A nanobody against a Bacillaceae cyclic-phosphate processing receiver domain-containing protein

Target sequence, which may be one domain of the protein: MEKISVFLDDIREAPDGYVLAETMDECLNLLKNFEIEHLSLDHDLLNNTRNGTMLVEIMVSEKLFANRITIHSANSVRLRECTIP

Starting nanobody: QVQLVESGGGLVQAGGSLTLSCVASGRTSSIKAMGWFRQAPGKEREFVAAILRNVDATNYADSVKGRFTISRDDAKNTVYLQMNSLKPEETAVYYCAAQTTYGPLEDEGEYDYWGQGTQVTVSS

The two are predicted to dock like this:
């Protein structure tokens, strides 16, 4: 079974080796299709939806798993100086 | 706007091999996944295989696992389907398709762009 790593973020580019999911629905569909090594979730995206905890609830109810789940910081903390890479 | 063009179809004997190609053009940077579907006469179109852009992650229908291999060449915007040990029941029109939003890979309704199809005929 091939494993992928997913970066859930509606604004930023994903790190090398990660699949960029721009919405929770895309993220869930990737979880249904593949085993996930690392799922990195955008803190701001989760907070900006009234159903931010719903992703985890859906994962539990549909038995969708990732080996490691983390929350990455808002891009504004890393790019406070407004510099384009 | 993405255009997909399949090639490589033809007549082959049972047990033989064929390679299908699908070339994408237009706004190819919007493509997130590409896949192959097939439709035999009188049957519904069915999923064969799909591959993600950017990572080497693939999904196969159970009926083709171990015999078919999907691959891609990003420099050519091309996806390939290597079909080995072909069976007569795999005679069908094979379609290339692309997703621009990740959806269920096996669901044809989740693919935004489609090629015109290439005929594969497997003789007994």
């Amino acid at each position: 079974m091939e494993k992928i790593s997913v970066f859930l973020d509606d604004i930023r580019e994903a790190p090398d080796g990660y699949v960029l999911a721009e919405t929770m629905d895309e993220c869930l569909n990737l979880l249904k299709n593949f085993e996930i090594e690392h799922l990195s979730l955008d803190h701001d995206l989760l907070n900006n939806t009234r159903n931010g905890t719903m992703l985890v609830e859906i994962m539990v109810s549909e038995k969708l798993f990732a080996n490691r789940i983390t929350i990455h910081s808002a891009n504004s903390v890393r790019l406070r100086e407004c510099t384009i890479p | 706007q993405v255009q997909l063009v399949e090639s490589g179809g033809g007549l082959v004997q049972a047990g033989g091999s064929l390679t299908l190609s699908c070339v994408a053009s237009g706004r190819t940077s919007s493509i997130k996944a590409m896949g192959w579907f097939r439709q035999a006469p009188g049957k519904e179109r069915e999923f064969v295989a799909a591959i993600l852009r950017n990572v080497d992650a693939t999904n196969y229908a159970d009926s083709v696992k171990g015999r078919f291999t999907i691959s891609r060449d990003d420099a050519k915007n091309t996806v390939y389907l290597q079909m080995n040990s072909l069976k007569p029941e795999e005679t069908a029109v094979y379609y290339c398709a692309a997703q621009t939003t990740y959806g269920p890979l096996e669901d044809e309704g989740e693919y935004d762009y489609w090629g015109q199809g290439t005929q594969v005929t497997v003789s007994s």

Residues are numbered sequentially along each chain, not by an antibody scheme. Nothing here is measured: every structure and outcome is a computed prediction.

The site on the target combines a helical face (Glu26, Asn29, Leu30, Asn33), strand residues (Ile4, Val19, Leu20) and loop residues (Met1, Glu2, Gly17, Tyr18, Glu22, Phe34). In the starting nanobody, Lys32 of CDR1 forms salt bridges with target Glu22 and Glu26. In CDR2, Leu52 and Ala57 rest against target Phe34, Val55 meets target Val19, and Thr58 hydrogen-bonds to target Glu2. CDR3 residues Thr101 to Leu105 follow the helix, with Tyr102 against target Val19, Glu26 and Leu30. All substitutions are in the binder, and each trial is made on and compared with the working design, the best one so far.

Trial 1. Asp107→Pro and Gly109→Ser, both in CDR3, greatly improve the modelled interface, and both enter the working design. Neither position holds a steady target contact before or after. Elsewhere, binder Leu52 gains target Ile4 and binder Val55 gains target Gly17 and Tyr18, while binder Ala57 leaves target Phe34 and binder Lys32 loses its salt bridge to target Glu22 and its packing against Glu26. Proline restricts the backbone, so the pair may act through loop shape, although their separate effects are unknown.

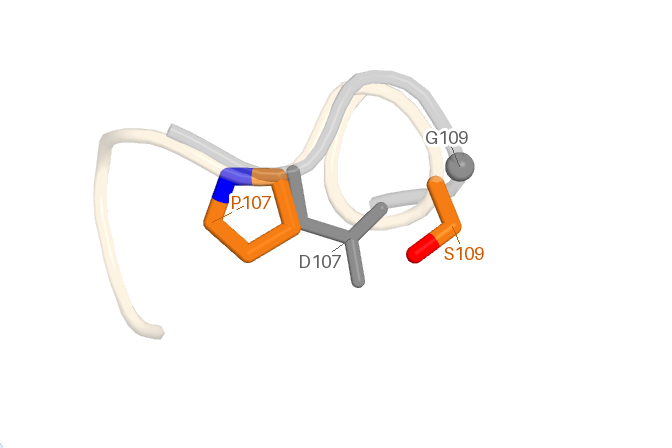
Asp107→Pro and Gly109→Ser, with old side chains gray and new ones orange; target residues, blue in close-ups, are too distant to appear here. In every panel, a dashed line is a polar contact in that particular model; the text follows the consensus of the predictions, so the two can differ.

Trial 2. With Thr58→His and Tyr102→Leu, the design ranks far worse. In the working design, the backbone of Thr58 hydrogen-bonds to target Glu2, while Tyr102 lies against target Val19, Leu20, Glu26 and Leu30 and hydrogen-bonds to the Leu20 backbone. The variant cannot be placed reliably on the target. Leucine is hydrophobic but has neither the ring nor the hydroxyl of tyrosine, which may account for part of the loss.

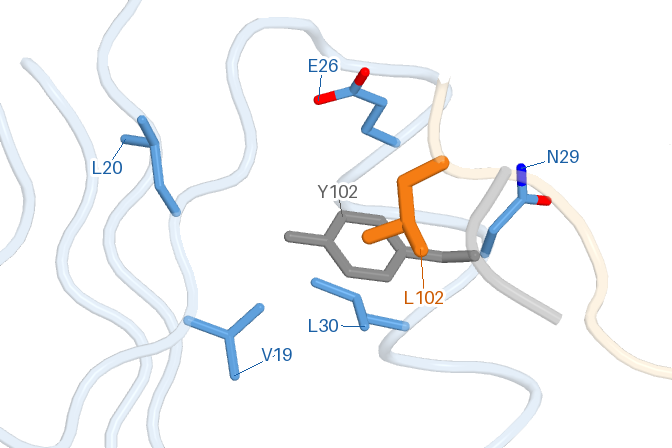
Tyr102→Leu with target Val19, Leu20, Glu26, Asn29 and Leu30.

Trial 3. Asn54→His and Leu105→Arg are predicted to diminish binding sharply. Asn54 in CDR2 only grazes target Gly17 and Tyr18, and histidine makes no lasting contact there. Arginine still lies against target Phe34, as Leu105 does, and the backbone of binder Tyr102 gains a hydrogen bond to target Asn33. These contacts do not explain so large a drop, though a charge beside a hydrophobic patch may be costly.

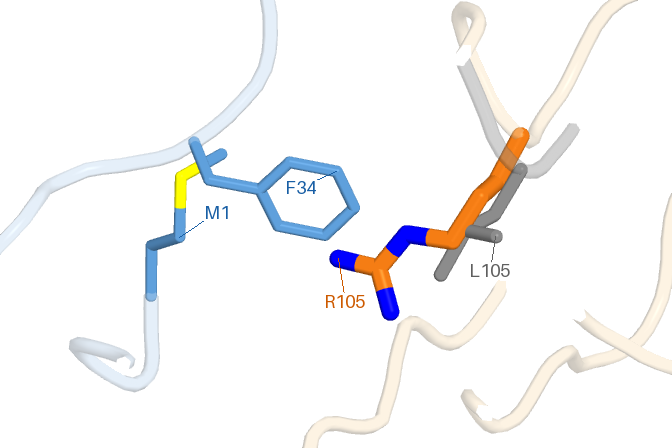
Leu105→Arg with target Met1 and Phe34.

Trial 4. Tyr102→Trp with Gly103→Asp comes out far behind in the prediction. No dependable pose emerges. Tryptophan remains aromatic, but it is bulkier and lacks the hydroxyl that can bond to the backbone of target Leu20. Binder Gly103 lightly brushes target Asn33 and Phe34, and aspartate adds size and charge there while limiting backbone freedom. Either substitution could be responsible.

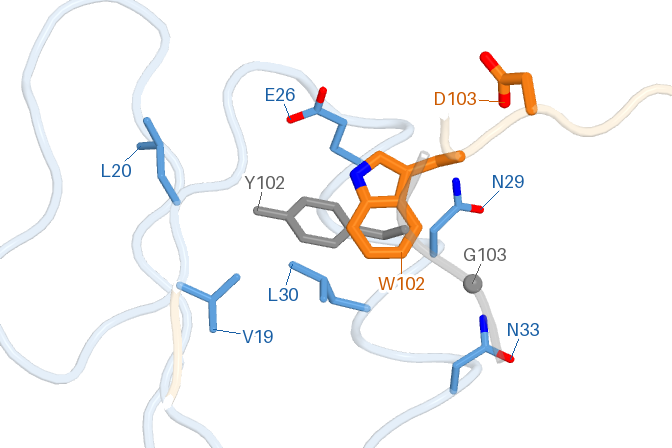
Tyr102→Trp and Gly103→Asp overlaid on the earlier pose, near target Val19, Leu20, Glu26, Leu30 and Asn33.

Trial 5. Pairing Tyr102→Arg with Gly103→Asp greatly reduces predicted binding. The model again finds no convincing arrangement. Arginine could in principle pair with target Glu26, but the tyrosine it replaces also covers target Val19, Leu20 and Leu30, which probably suit a ring better than a charge. Since this trial and the previous one share Asp103, neither isolates position 102.

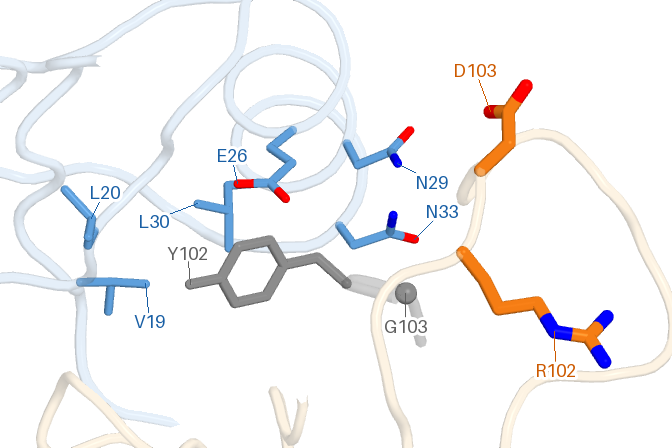
Tyr102→Arg and Gly103→Asp overlaid on the earlier pose, near target Val19, Leu20, Glu26, Leu30 and Asn33.

Trial 6. After Leu52→Val and Tyr102→Asp, the modelled interface deteriorates severely. Binder Leu52 spans target Ile4 and Phe34, and the shorter valine may not reach both. Aspartate at 102 would remove the ring and bring a negative charge near target Glu26. The variant's placement is uncertain, so both explanations are inferred from the old contacts.

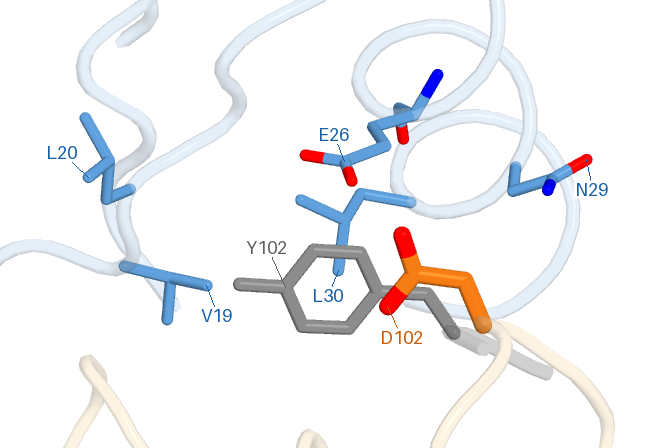
Tyr102→Asp overlaid on the earlier pose, among target Val19, Leu20, Glu26, Asn29 and Leu30.

Trial 7. Lys32→Leu together with Ala57→Leu ranks far worse. Binder Lys32 forms a salt bridge with target Glu26, which leucine cannot replace. Binder Ala57 sits just within reach of target Glu2 and Ile4, where a larger side chain might add packing or might crowd its neighbours. With no trustworthy pose for the variant, lost charge and added bulk both remain possible causes.

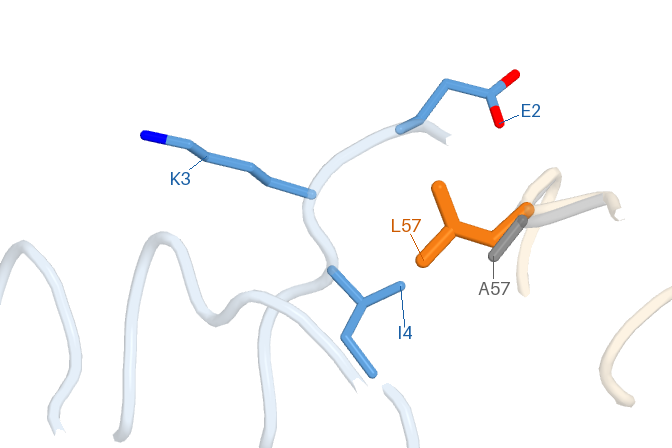
Ala57→Leu overlaid on the earlier pose, beside target Glu2, Lys3 and Ile4.

Trial 8. Val55→Met and Tyr102→Thr put the design far behind in the prediction. The complex is not modelled with confidence. Binder Val55 fits against target Gly17, Tyr18 and Val19, a surface that may favor a compact side chain over a long, flexible one. Threonine at 102 keeps a hydroxyl, but is probably too short to carry it to the backbone of target Leu20.

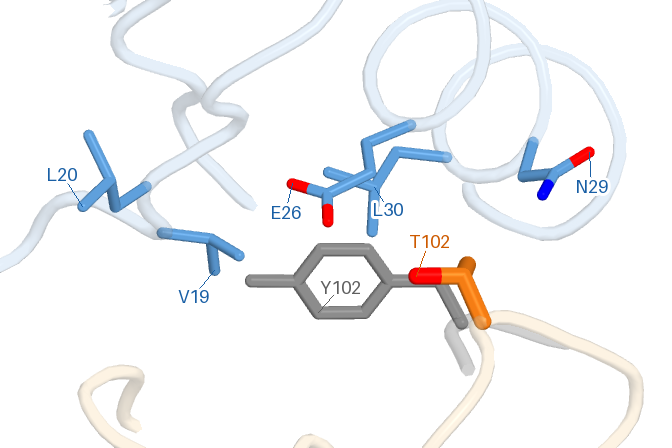
Tyr102→Thr overlaid on the earlier pose, among target Val19, Leu20, Glu26, Asn29 and Leu30.

Trial 9. With Ala57→Val and the reversion Pro107→Asp, predicted binding is greatly reduced. Val57 now packs against target Ile4, but binder Leu52 loses that same partner, and the backbone hydrogen bond from binder Thr58 to target Glu2 disappears. The new contact seems to displace existing ones. Position 107 still has no steady target contact, though giving up its proline may also matter.

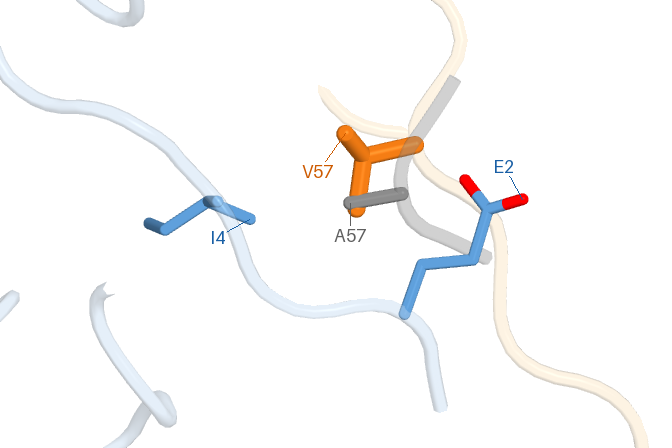
Ala57→Val with target Glu2 and Ile4.

Trial 10. Val55→Leu and Leu105→His make the modelled interface deteriorate markedly. No reliable pose is found. Leucine lengthens the side chain facing target Gly17, Tyr18 and Val19, while histidine puts a more polar group where Leu105 meets target Phe34. A poorer fit at the first site or weaker hydrophobic contact at the second could explain the result.

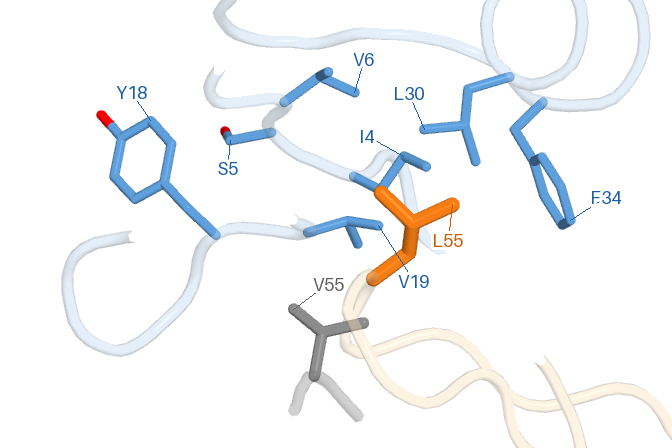
Val55→Leu overlaid on the earlier pose, with target residues including Ile4, Tyr18, Val19 and Phe34.

Trial 11. The combination of Val55→Leu and Ala57→Trp ranks far worse. Trp57 reaches much further than alanine, lying against target Glu2, Ile4 and Phe34 and hydrogen-bonding to the Glu2 backbone. However, Leu55 keeps only target Gly17, binder Leu52 loses target Ile4, and binder Thr58 loses its backbone bond to target Glu2. The last two losses also occur in trial 9, suggesting that bulk at 57 gains contacts at the expense of the rest of CDR2.

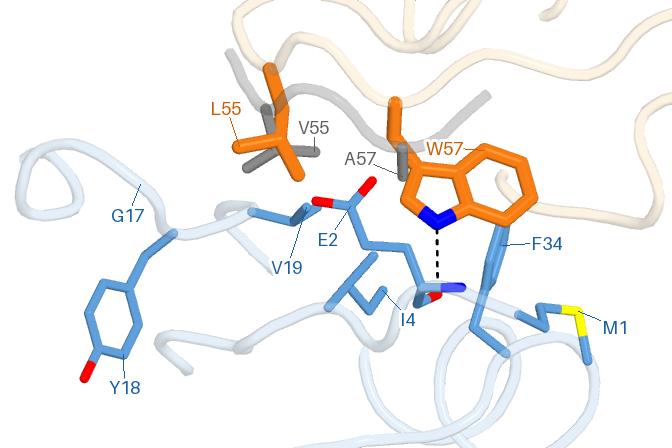
Val55→Leu and Ala57→Trp with target Glu2, Ile4, Gly17, Tyr18, Val19 and Phe34.

Trial 12. Leu52→Ile and Leu105→Phe are predicted to diminish binding. Ile52 keeps target Ile4 and Phe34 and adds Val19, while Phe105 stays against target Phe34. The backbone bond from binder Thr58 to target Glu2 is lost, however. Preserving hydrophobic character may be why this setback is smaller than the earlier ones, while the altered shapes may shift CDR2 enough to break that bond.

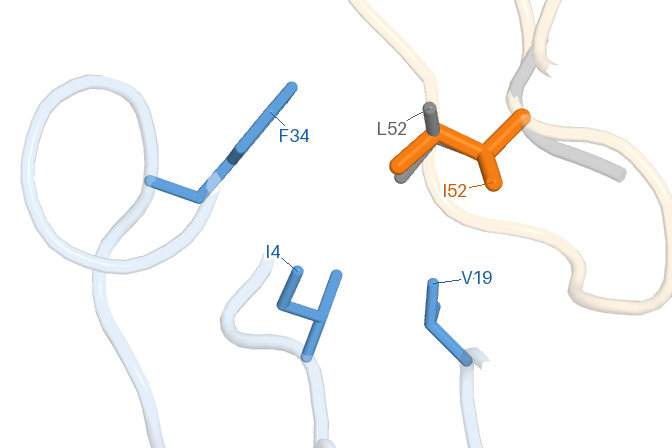
Leu52→Ile with target Ile4, Val19 and Phe34.

Trial 13. A design carrying Thr58→Val and Tyr102→Asn comes out far behind in the prediction. Its position on the target is unresolved. Valine resembles threonine in shape and could in principle keep the backbone bond to target Glu2. Asparagine is unlikely to cover target Val19, Leu20 and Leu30 as tyrosine does, making it the likelier cause, though the trial does not separate the two.

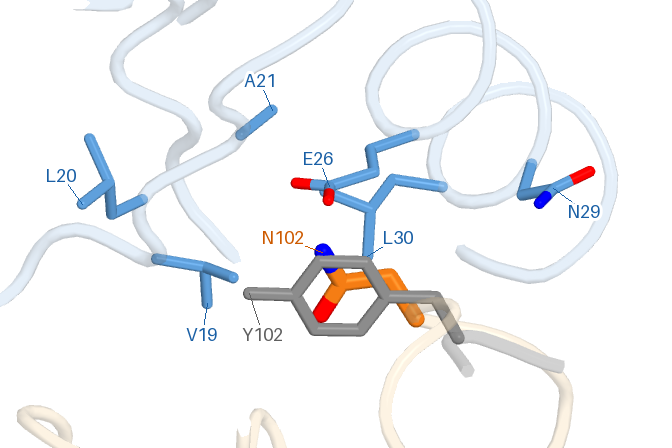
Tyr102→Asn with target Val19, Leu20, Ala21, Glu26, Asn29 and Leu30.

Trial 14. With Leu52→Lys and Thr58→Val, predicted binding is sharply reduced. The model offers no credible pose. Lysine would bring a charge between target Ile4 and Phe34, where shedding its water is probably expensive. Valine removes the hydroxyl of Thr58 near target Glu2, and its share of the loss is unknown.

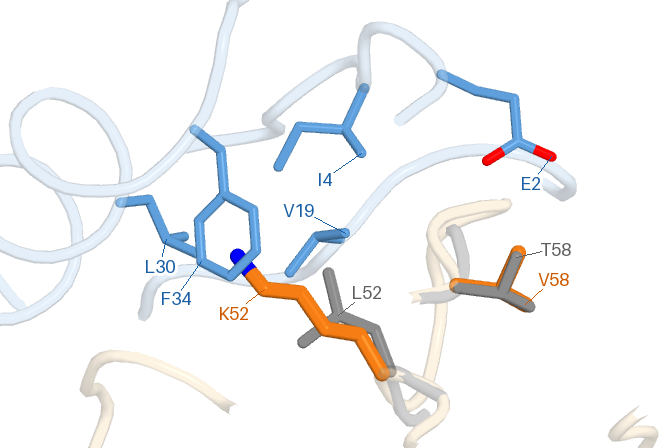
Leu52→Lys and Thr58→Val overlaid on the earlier pose, near target Glu2, Ile4, Val19, Leu30 and Phe34.

Trial 15. With Asn54→Thr and Glu106→Ser, predicted binding is improved, and both join the working design. Where asparagine only skims target Gly17 and Tyr18, Thr54 hydrogen-bonds to the Tyr18 backbone. Position 106 in CDR3 has no steady target contact in either form. The short hydroxyl side chain plausibly suits this stretch of target backbone, but removing a negative charge from a binder facing several glutamates could also help.

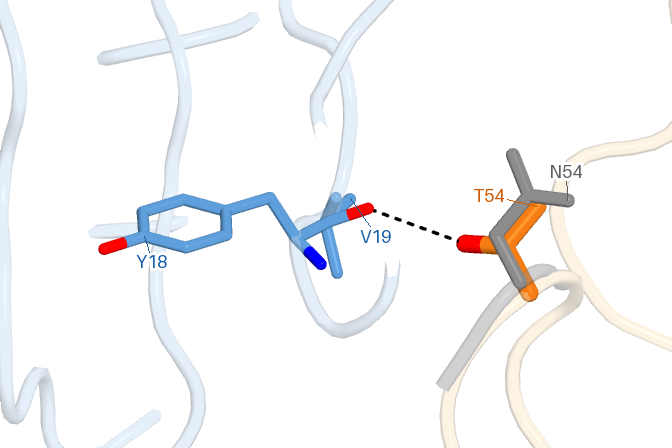
Asn54→Thr with target Tyr18 and Val19.

Trial 16. Tyr102→Ser and Pro104→Ser rank far worse than the updated working design. In that design, Tyr102 retains its packing and its bond to target Leu20, and its backbone bonds to target Asn29, while Pro104 rests on target Asn33. The variant cannot be positioned with confidence. The serines probably give up both the surface of the ring and the rigidity of the proline.

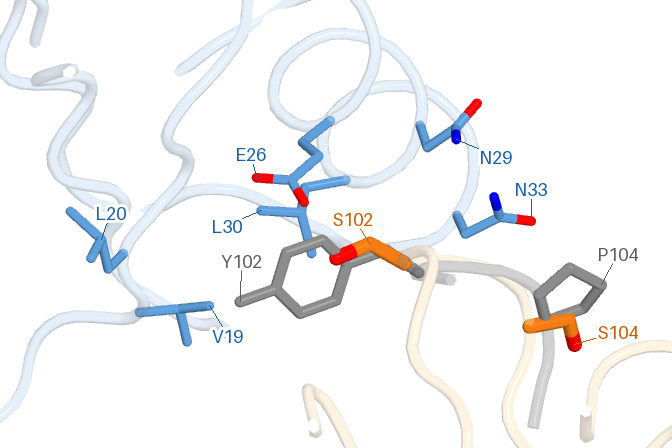
Tyr102→Ser and Pro104→Ser with target Val19, Leu20, Glu26, Asn29, Leu30 and Asn33.

The best design overall is that of trial 15: QVQLVESGGGLVQAGGSLTLSCVASGRTSSIKAMGWFRQAPGKEREFVAAILRTVDATNYADSVKGRFTISRDDAKNTVYLQMNSLKPEETAVYYCAAQTTYGPLSPESEYDYWGQGTQVTVSS

It carries Asn54→Thr, Glu106→Ser, Asp107→Pro and Gly109→Ser. It ranks far better than the starting nanobody, and its interface is predicted with moderate confidence.

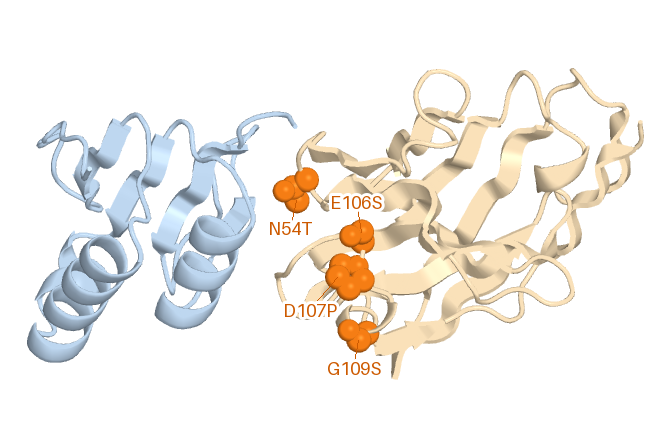
The final complex, with the target pale blue, the binder pale orange and the side chains that differ from the start as orange spheres.

The predictions favor a binder that covers the target's hydrophobic patch with closely fitting side chains and hydrogen-bonds to the nearby backbone. In CDR3, that means tyrosine at 102, lying against target Val19, Leu20, Glu26 and Leu30 and bonding to Leu20 and Asn29, with proline at 104 on target Asn33 and leucine at 105 on target Phe34. In CDR2, it means leucine at 52 across target Ile4 and Phe34, a small hydroxyl residue at 54 for the target Tyr18 backbone, compact valine at 55 against target Gly17 to Val19, and threonine at 58 bonding to target Glu2. Binder Lys32 supplies a positive partner for target Glu26, and Ser106, Pro107 and Ser109 are worth keeping in CDR3 despite their lack of steady contacts.

The predictions disfavor replacing binder Tyr102, enlarging positions 55 or 57, and placing charge at 52, 103 or 105. Added packing also fares poorly when the backbone bond to target Glu2 is lost with it. Because every trial changes two residues, these preferences are inferred from recurring patterns, and no single substitution's effect is established.